A nanobody against a rotifer Gag protein

The target was a Gag protein from Rotaria magnacalcarata, possibly a single domain of it. The site was a largely helical surface, rich in hydrophobic side chains and bordered by loops.

Target sequence: MESNSFVNLIQSTALKELPKFTSDPQQKVTQFIDGVERFGTFTKLNESLLHTIATIELGGAAFNWYDNNKETLRSCRELKQHLRERFKPSLSTAKTQLK

Starting nanobody: QVQLVESGGGLVQAGGSLRLSCAASGRGVILFRIGWFRQAPGKEREIVGAILILLGNTYYADSVRGRVTISRDYAQNTVYLQMNSLKPEDTAVYYCAASSKLTPDSDLRESEFDYWGQGTQVTVSS

Backbone model:
């Protein structure tokens, strides 16, 4: 079966744009999670494989956090939930300070 | 870092079939492209085909199109090259190679691959 070069190019491009997350101050965890979810939807990957991909794309402090806590981060649902809580956006911090 | 080990080479009669394996290891290798290359005595190394491990997309060089199939096994991070209707001109050392670069199919060549296996000999007798 011959490969479709156009389809291959589109899927290769999606893979190149898979986000990484290191928890640097300019990075937003919600953007990372949304990007991983869009990638999973576009490529139709199952949740187990998507979890594997997400953990590969963690780096720096985010990966160290994942590695230290991986027993509670076994599913894609658990990983996303705990990422959101651990690395909350600046807006949550600003909202708390306004009170 | 990434390590690649080929296996499955050997002597086979013309018209026969052979399956080569490429065992890949290393963090993140599932996101890489694995290419199969071959080098016949006195010739330059040439691409046979390639696969994106994660997505399963394949590419085949024109010289082998219709006679080879590349597949993978997620559980073992292993890529296979199934070769059918083998000819004496298929005699070569076969290499698997890996790239984290997602180069378009039309530009795939040896220089796009950063990690290489040691190679496995395939000999096709007439």
């Amino acid at each position: 079966m011959e490969s479709n070069s156009f389809v291959n190019l589109i899927q290769s491009t999606a893979l190149k744009e898979l986000p990484k997350f290191t928890s640097d101050p300019q990075q937003k965890v919600t953007q990372f999670i949304d990007g991983v979810e869009r990638f999973g939807t576009f490529t139709k990957l199952n949740e187990s494989l998507l979890h594997t991909i997400a953990t590969i794309e963690l780096g720096g402090a985010a990966f160290n956090w994942y590695d230290n806590n991986k027993e509670t981060l076994r599913s894609c649902r658990e990983l996303k939930q705990h990422l959101r809580e651990r690395f909350k956006p600046s807006l949550s911090t600003a909202k708390t300070q306004l009170k | 870092q990434v390590q690649l080990v080929e296996s499955g080479g050997g002597l086979v009669q013309a018209g026969g079939s052979l399956r080569l394996s490429c065992a890949a290891s290393g963090r993140g290798v599932i996101l890489f492209r694995i290419g199969w290359f071959r080098q016949a005595p006195g010739k330059e190394r040439e691409i046979v085909g390639a696969i994106l491990i994660l997505l399963g997309n394949t590419y085949y060089a024109d010289s082998v199109r219709g006679r080879v199939t590349i597949s993978r096994d997620y559980a073992q991070n292993t890529v296979y090259l199934q070769m059918n209707s083998l000819k004496p001109e298929d005699t070569a050392v076969y290499y698997c190679a890996a790239s984290s670069k997602l180069t378009p199919d039309s530009d795939l060549r040896e220089s796009e691959f950063d990690y290489w296996g040691q190679g496995t000999q395939v000999t096709v007798s007439s």

Residues are numbered sequentially along each chain, without an antibody numbering scheme. The site included target L15, F39, L49, I53 and I56 in helices, and F6, V7 and L18 in loops. All structures and shifts in binding described here came from computation, and none was measured. Each trial made one change to the template, the best design up to that point.

Trial 1, L52Y in CDR2, was predicted to be deleterious. The leucine had rested against target L15, whereas the tyrosine variant could not be placed on the target reliably. A longer, rigid ring may have fitted poorly there. The template stayed as it was.

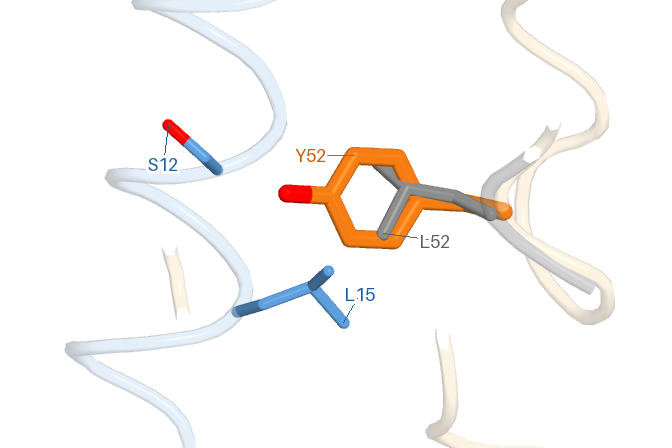
L52Y near target S12 and L15, with the old side chain in gray, the new one in orange and target residues in blue. The close-ups each come from a single predicted structure, whose polar contacts are dashed; a bond that most other predictions lack is treated as absent in the text.

In trial 2, R27L in CDR1 was also predicted to be deleterious. The arginine had hydrogen bonded to the backbone of target T55, I56 and L58 while lying against I56 and F63. A leucine side chain cannot donate such bonds, which may explain why no dependable binding mode emerged. Arginine was retained.

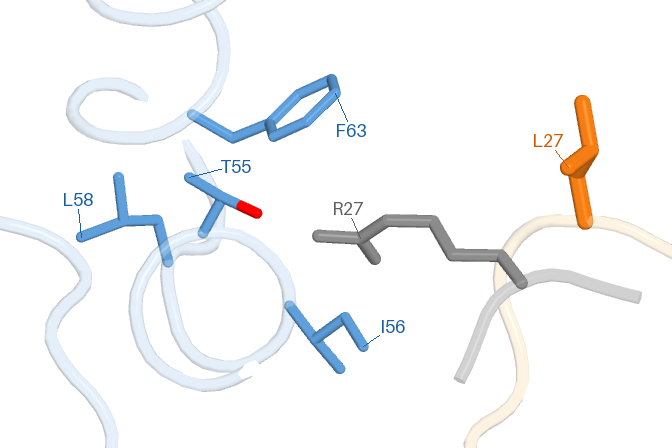
R27L, laid onto the template's pose, near target T55, I56, L58 and F63.

Trial 3 made T58L in CDR2, with a neutral predicted effect. The threonine's backbone had hydrogen bonded to target S3 and N8, while the leucine only grazed N8. Those bonds apparently mattered little, and the change was not kept.

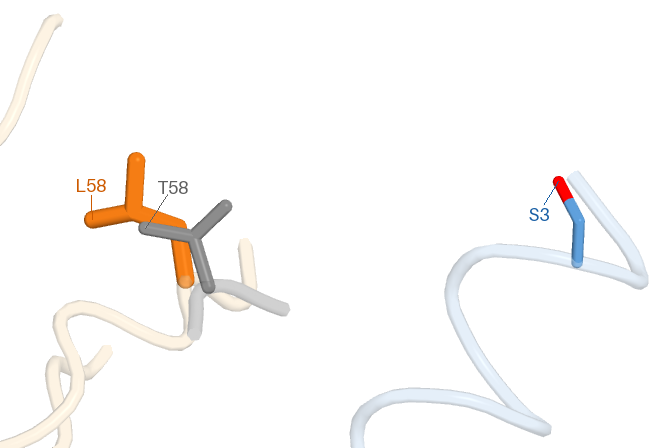
T58L beside target S3.

L31F in CDR1, trial 4, was predicted to be deleterious and was set aside. The leucine had contacted target I53, but the model could not settle on a position for the variant. Both side chains are hydrophobic, and the contacts did not explain the result.

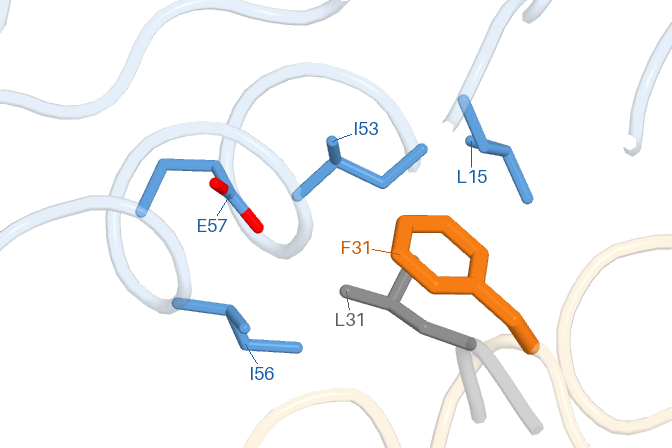
L31F among target L15, I53, I56 and E57.

Trial 5, L55F in CDR2, was predicted to be beneficial. Phenylalanine kept the leucine's contacts with target Q11 and T43 and also reached L15. The broader ring probably covered more hydrophobic surface, outweighing the contact that binder L54 lost with target F39. This design became the template.

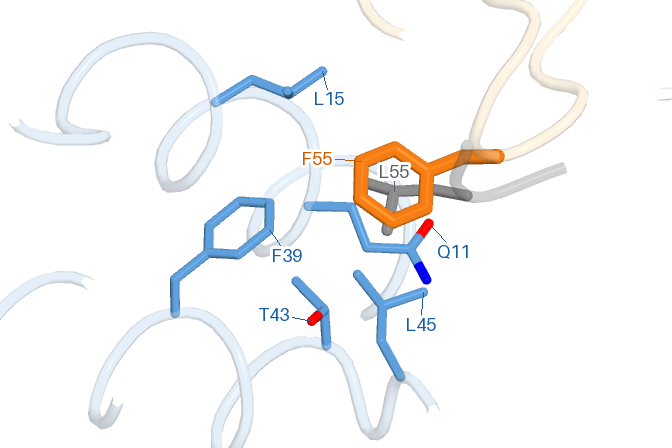
L55F with target Q11, L15, F39, T43 and L45.

For trial 6, I30L in CDR1, the prediction was beneficial. Isoleucine had brushed target L49 and I56, and leucine brushed T52 and I53 as well. Branching farther from the backbone may have suited this helix face, although such light contacts were thin evidence. The change was carried forward.

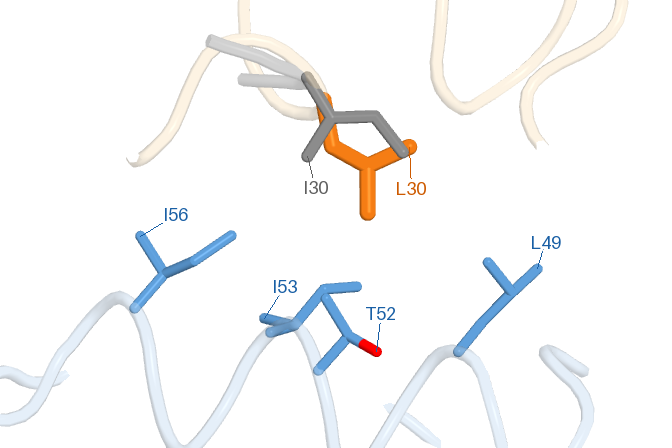
I30L beside target L49, T52, I53 and I56.

Trial 7 tried L30S, which was predicted to be strongly deleterious. The leucine's light touch along that helix gave way to an uncertain placement of the whole binder. Small, polar serine presumably could not cover the hydrophobic surface as leucine or isoleucine had. Leucine stayed.

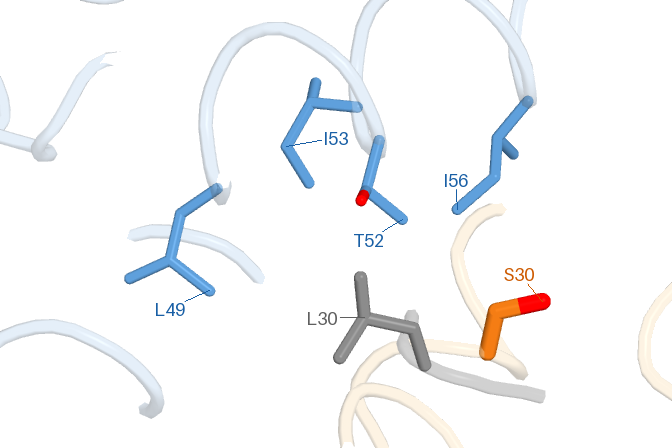
L30S beside target L49, T52, I53 and I56.

Trial 8 repeated L31F on the updated template, and it was predicted to be strongly deleterious. Here the leucine had lain against target I53 and I56, and phenylalanine again gave no trustworthy complex. The ring may have lacked room in this arrangement, and it was not adopted.

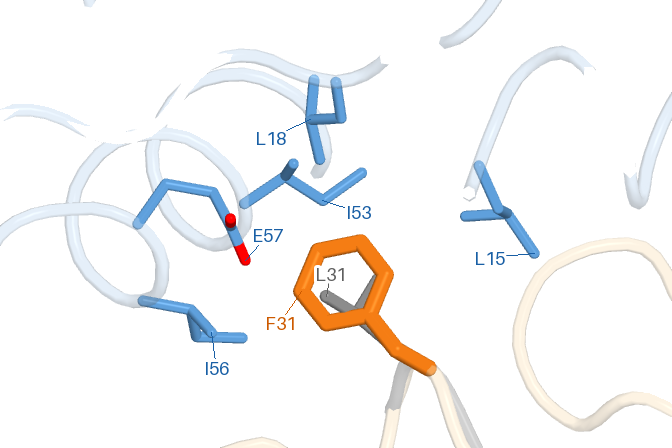
L31F, laid onto the template's pose, near target L15, L18, I53, I56 and E57.

R27T, in trial 9, had a strongly deleterious predicted effect and was discarded. The arginine had still been bonding to the backbone of target T55, I56 and L58, and without it the binding mode was unresolved. Threonine can hydrogen bond but is short. Together with R27L, this suggested that the position needed both reach and hydrogen bond donors.

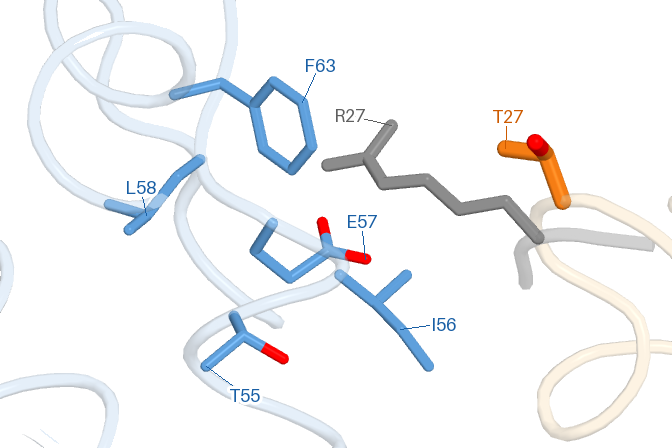
R27T, laid onto the template's pose, near target T55, I56, E57, L58 and F63.

Trial 10, G28R in CDR1, was predicted to be beneficial. Glycine had scarcely met target I56, whereas arginine lay against it and formed a salt bridge with E57, probably offsetting the like charge of nearby target K20. Elsewhere, binder R33 and N57 engaged target F6, and binder L54 regained F39. Binder L31 lost target I56 and binder L102 lost K16, so the effect may have involved a wider resettling. This became the new template.

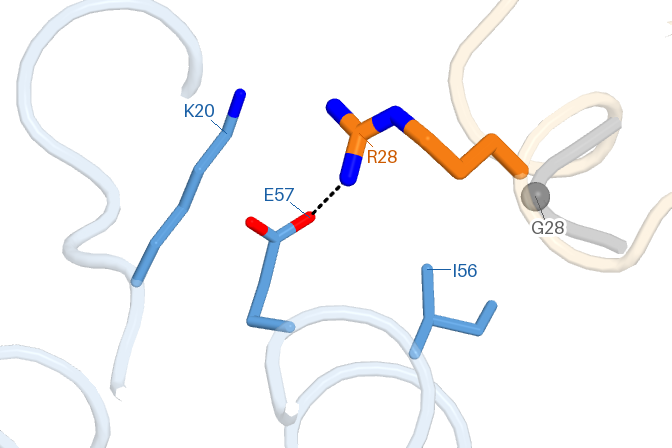
G28R with target K20, I56 and E57.

In trial 11, L54N in CDR2 was predicted to be strongly deleterious. The leucine had sat against target F39, L45 and I53, and the asparagine variant had no convincing placement. Asparagine is similar in size, but burying its amide among these hydrophobic residues would likely cost hydration without supplying partners. The template was unchanged.

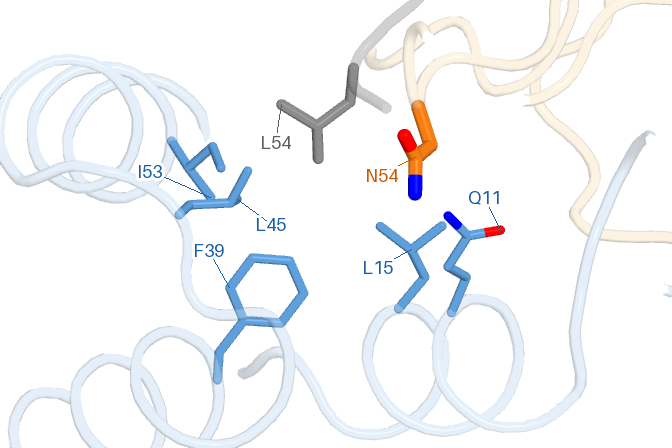
L54N, laid onto the template's pose, near target Q11, L15, F39, L45 and I53.

The prediction for trial 12, L31Q, was strongly deleterious too. In this template the leucine contacted target L18. Glutamine instead met L15 and I53 and hydrogen bonded to E57, and the binder shifted. Binder N57 gained a bond to target N8 and binder L102 reached S12, but binder R33 and N57 both lost target F6. The new bonds apparently did not repay a polar group in hydrophobic surroundings and the lost packing, so the change was dropped.

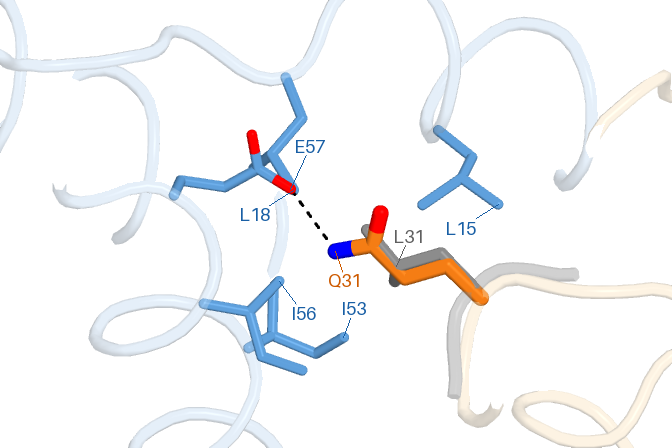
L31Q among target L15, L18, I53, I56 and E57.

Trial 13, R33I in CDR1, was predicted to be neutral. Both side chains rested on target F6, suggesting that this contact depended on nonpolar carbon atoms more than on charge. The template kept arginine.

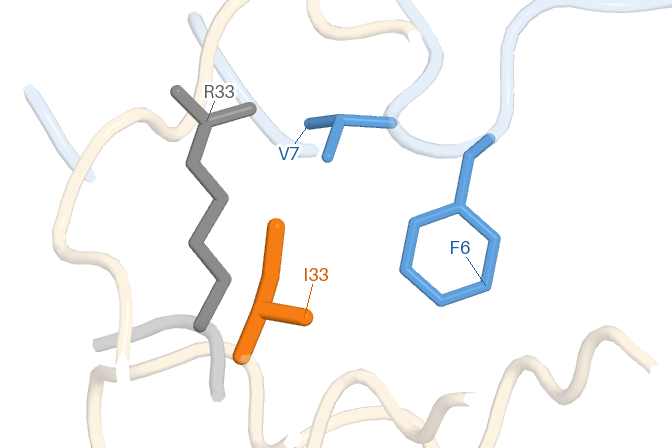
R33I beside target F6 and V7.

Trial 14 returned to L31F, and this time it was predicted to be beneficial. Where leucine had met only target L18, the ring contacted L15, L18, I53, I56 and E57. Binder L102 also gained target V7, while binder L30 lost T52. The template differed from that of trial 8 only by G28R, so that arginine may have positioned the loop to accommodate the ring. Phenylalanine was carried forward.

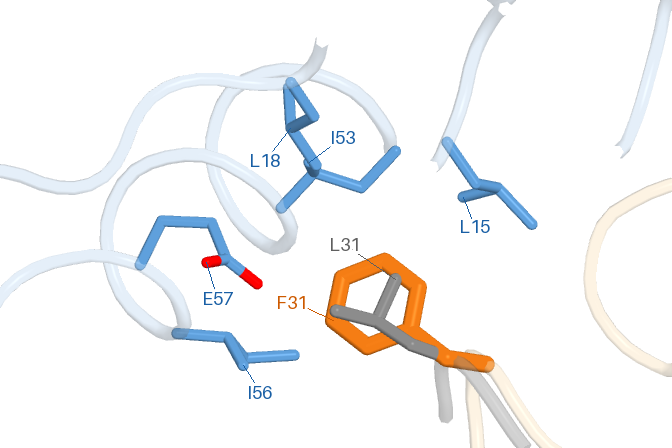
L31F among target L15, L18, I53, I56 and E57.

With L102M in CDR3, trial 15, the predicted effect was neutral. Methionine preserved the leucine's contacts with target V7 and L15, and binder P104 picked up target N8. Either hydrophobic chain seemed adequate, and leucine remained.

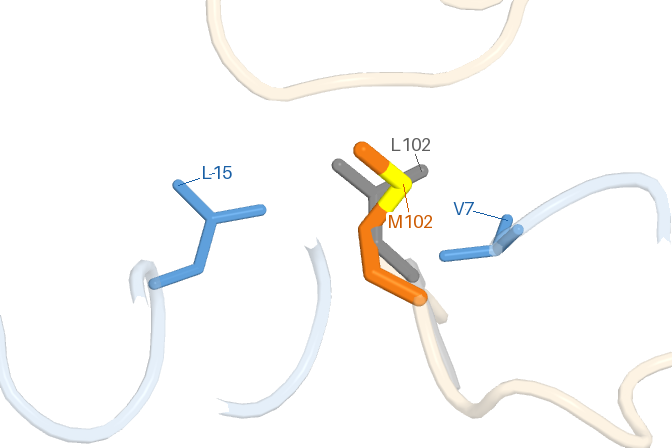
L102M beside target V7 and L15.

Trial 16, F31W, was predicted to be strongly deleterious. Phenylalanine had nestled among target L15, L18, I53, I56 and E57, but the tryptophan variant could not be positioned with any certainty. Its double ring was probably too large for the space, and it was not kept.

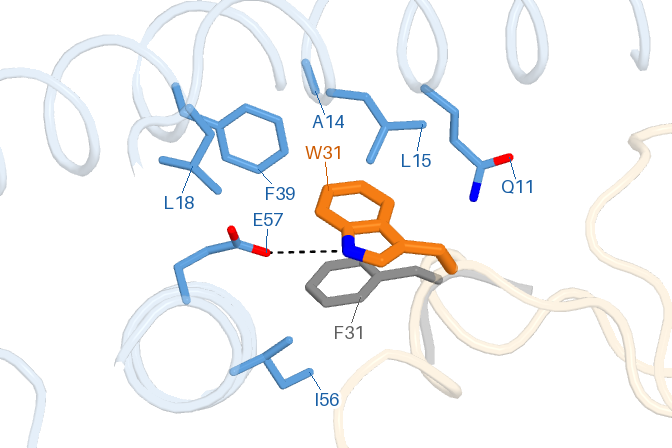
F31W near target Q11, A14, L15, L18, F39, I56 and E57.

The best design overall was that of trial 14, carrying G28R+I30L+L31F+L55F. It was predicted to bind far better than the starting nanobody, with moderate confidence in the modelled interface.

Final nanobody: QVQLVESGGGLVQAGGSLRLSCAASGRRVLFFRIGWFRQAPGKEREIVGAILILFGNTYYADSVRGRVTISRDYAQNTVYLQMNSLKPEDTAVYYCAASSKLTPDSDLRESEFDYWGQGTQVTVSS

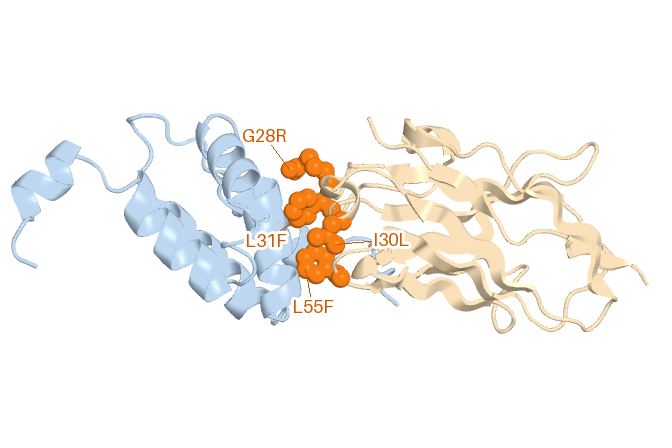
The final complex, with the target in pale blue, the binder in pale orange and the side chains that differ from the start as orange spheres.

Overall, the predictions favored well-fitted hydrophobic side chains from CDR1 and CDR2. Binder L30 covered target L49 and I56, and binder L54 covered F39, L45, L49 and I53. Binder F55 spanned target Q11, L15 and T43, while binder F31 sat among L15, L18, I53 and I56, though it was favored only once R28 was present. Beside this patch, the predictions favored two binder arginines: R27 hydrogen bonding to target T55, and R28 pairing with E57. Binder positions 33, 58 and 102 each tolerated the alternative tried. The predictions argued against polar side chains at binder positions 30, 31 and 54, shorter replacements for R27, tyrosine at 52 and tryptophan at 31.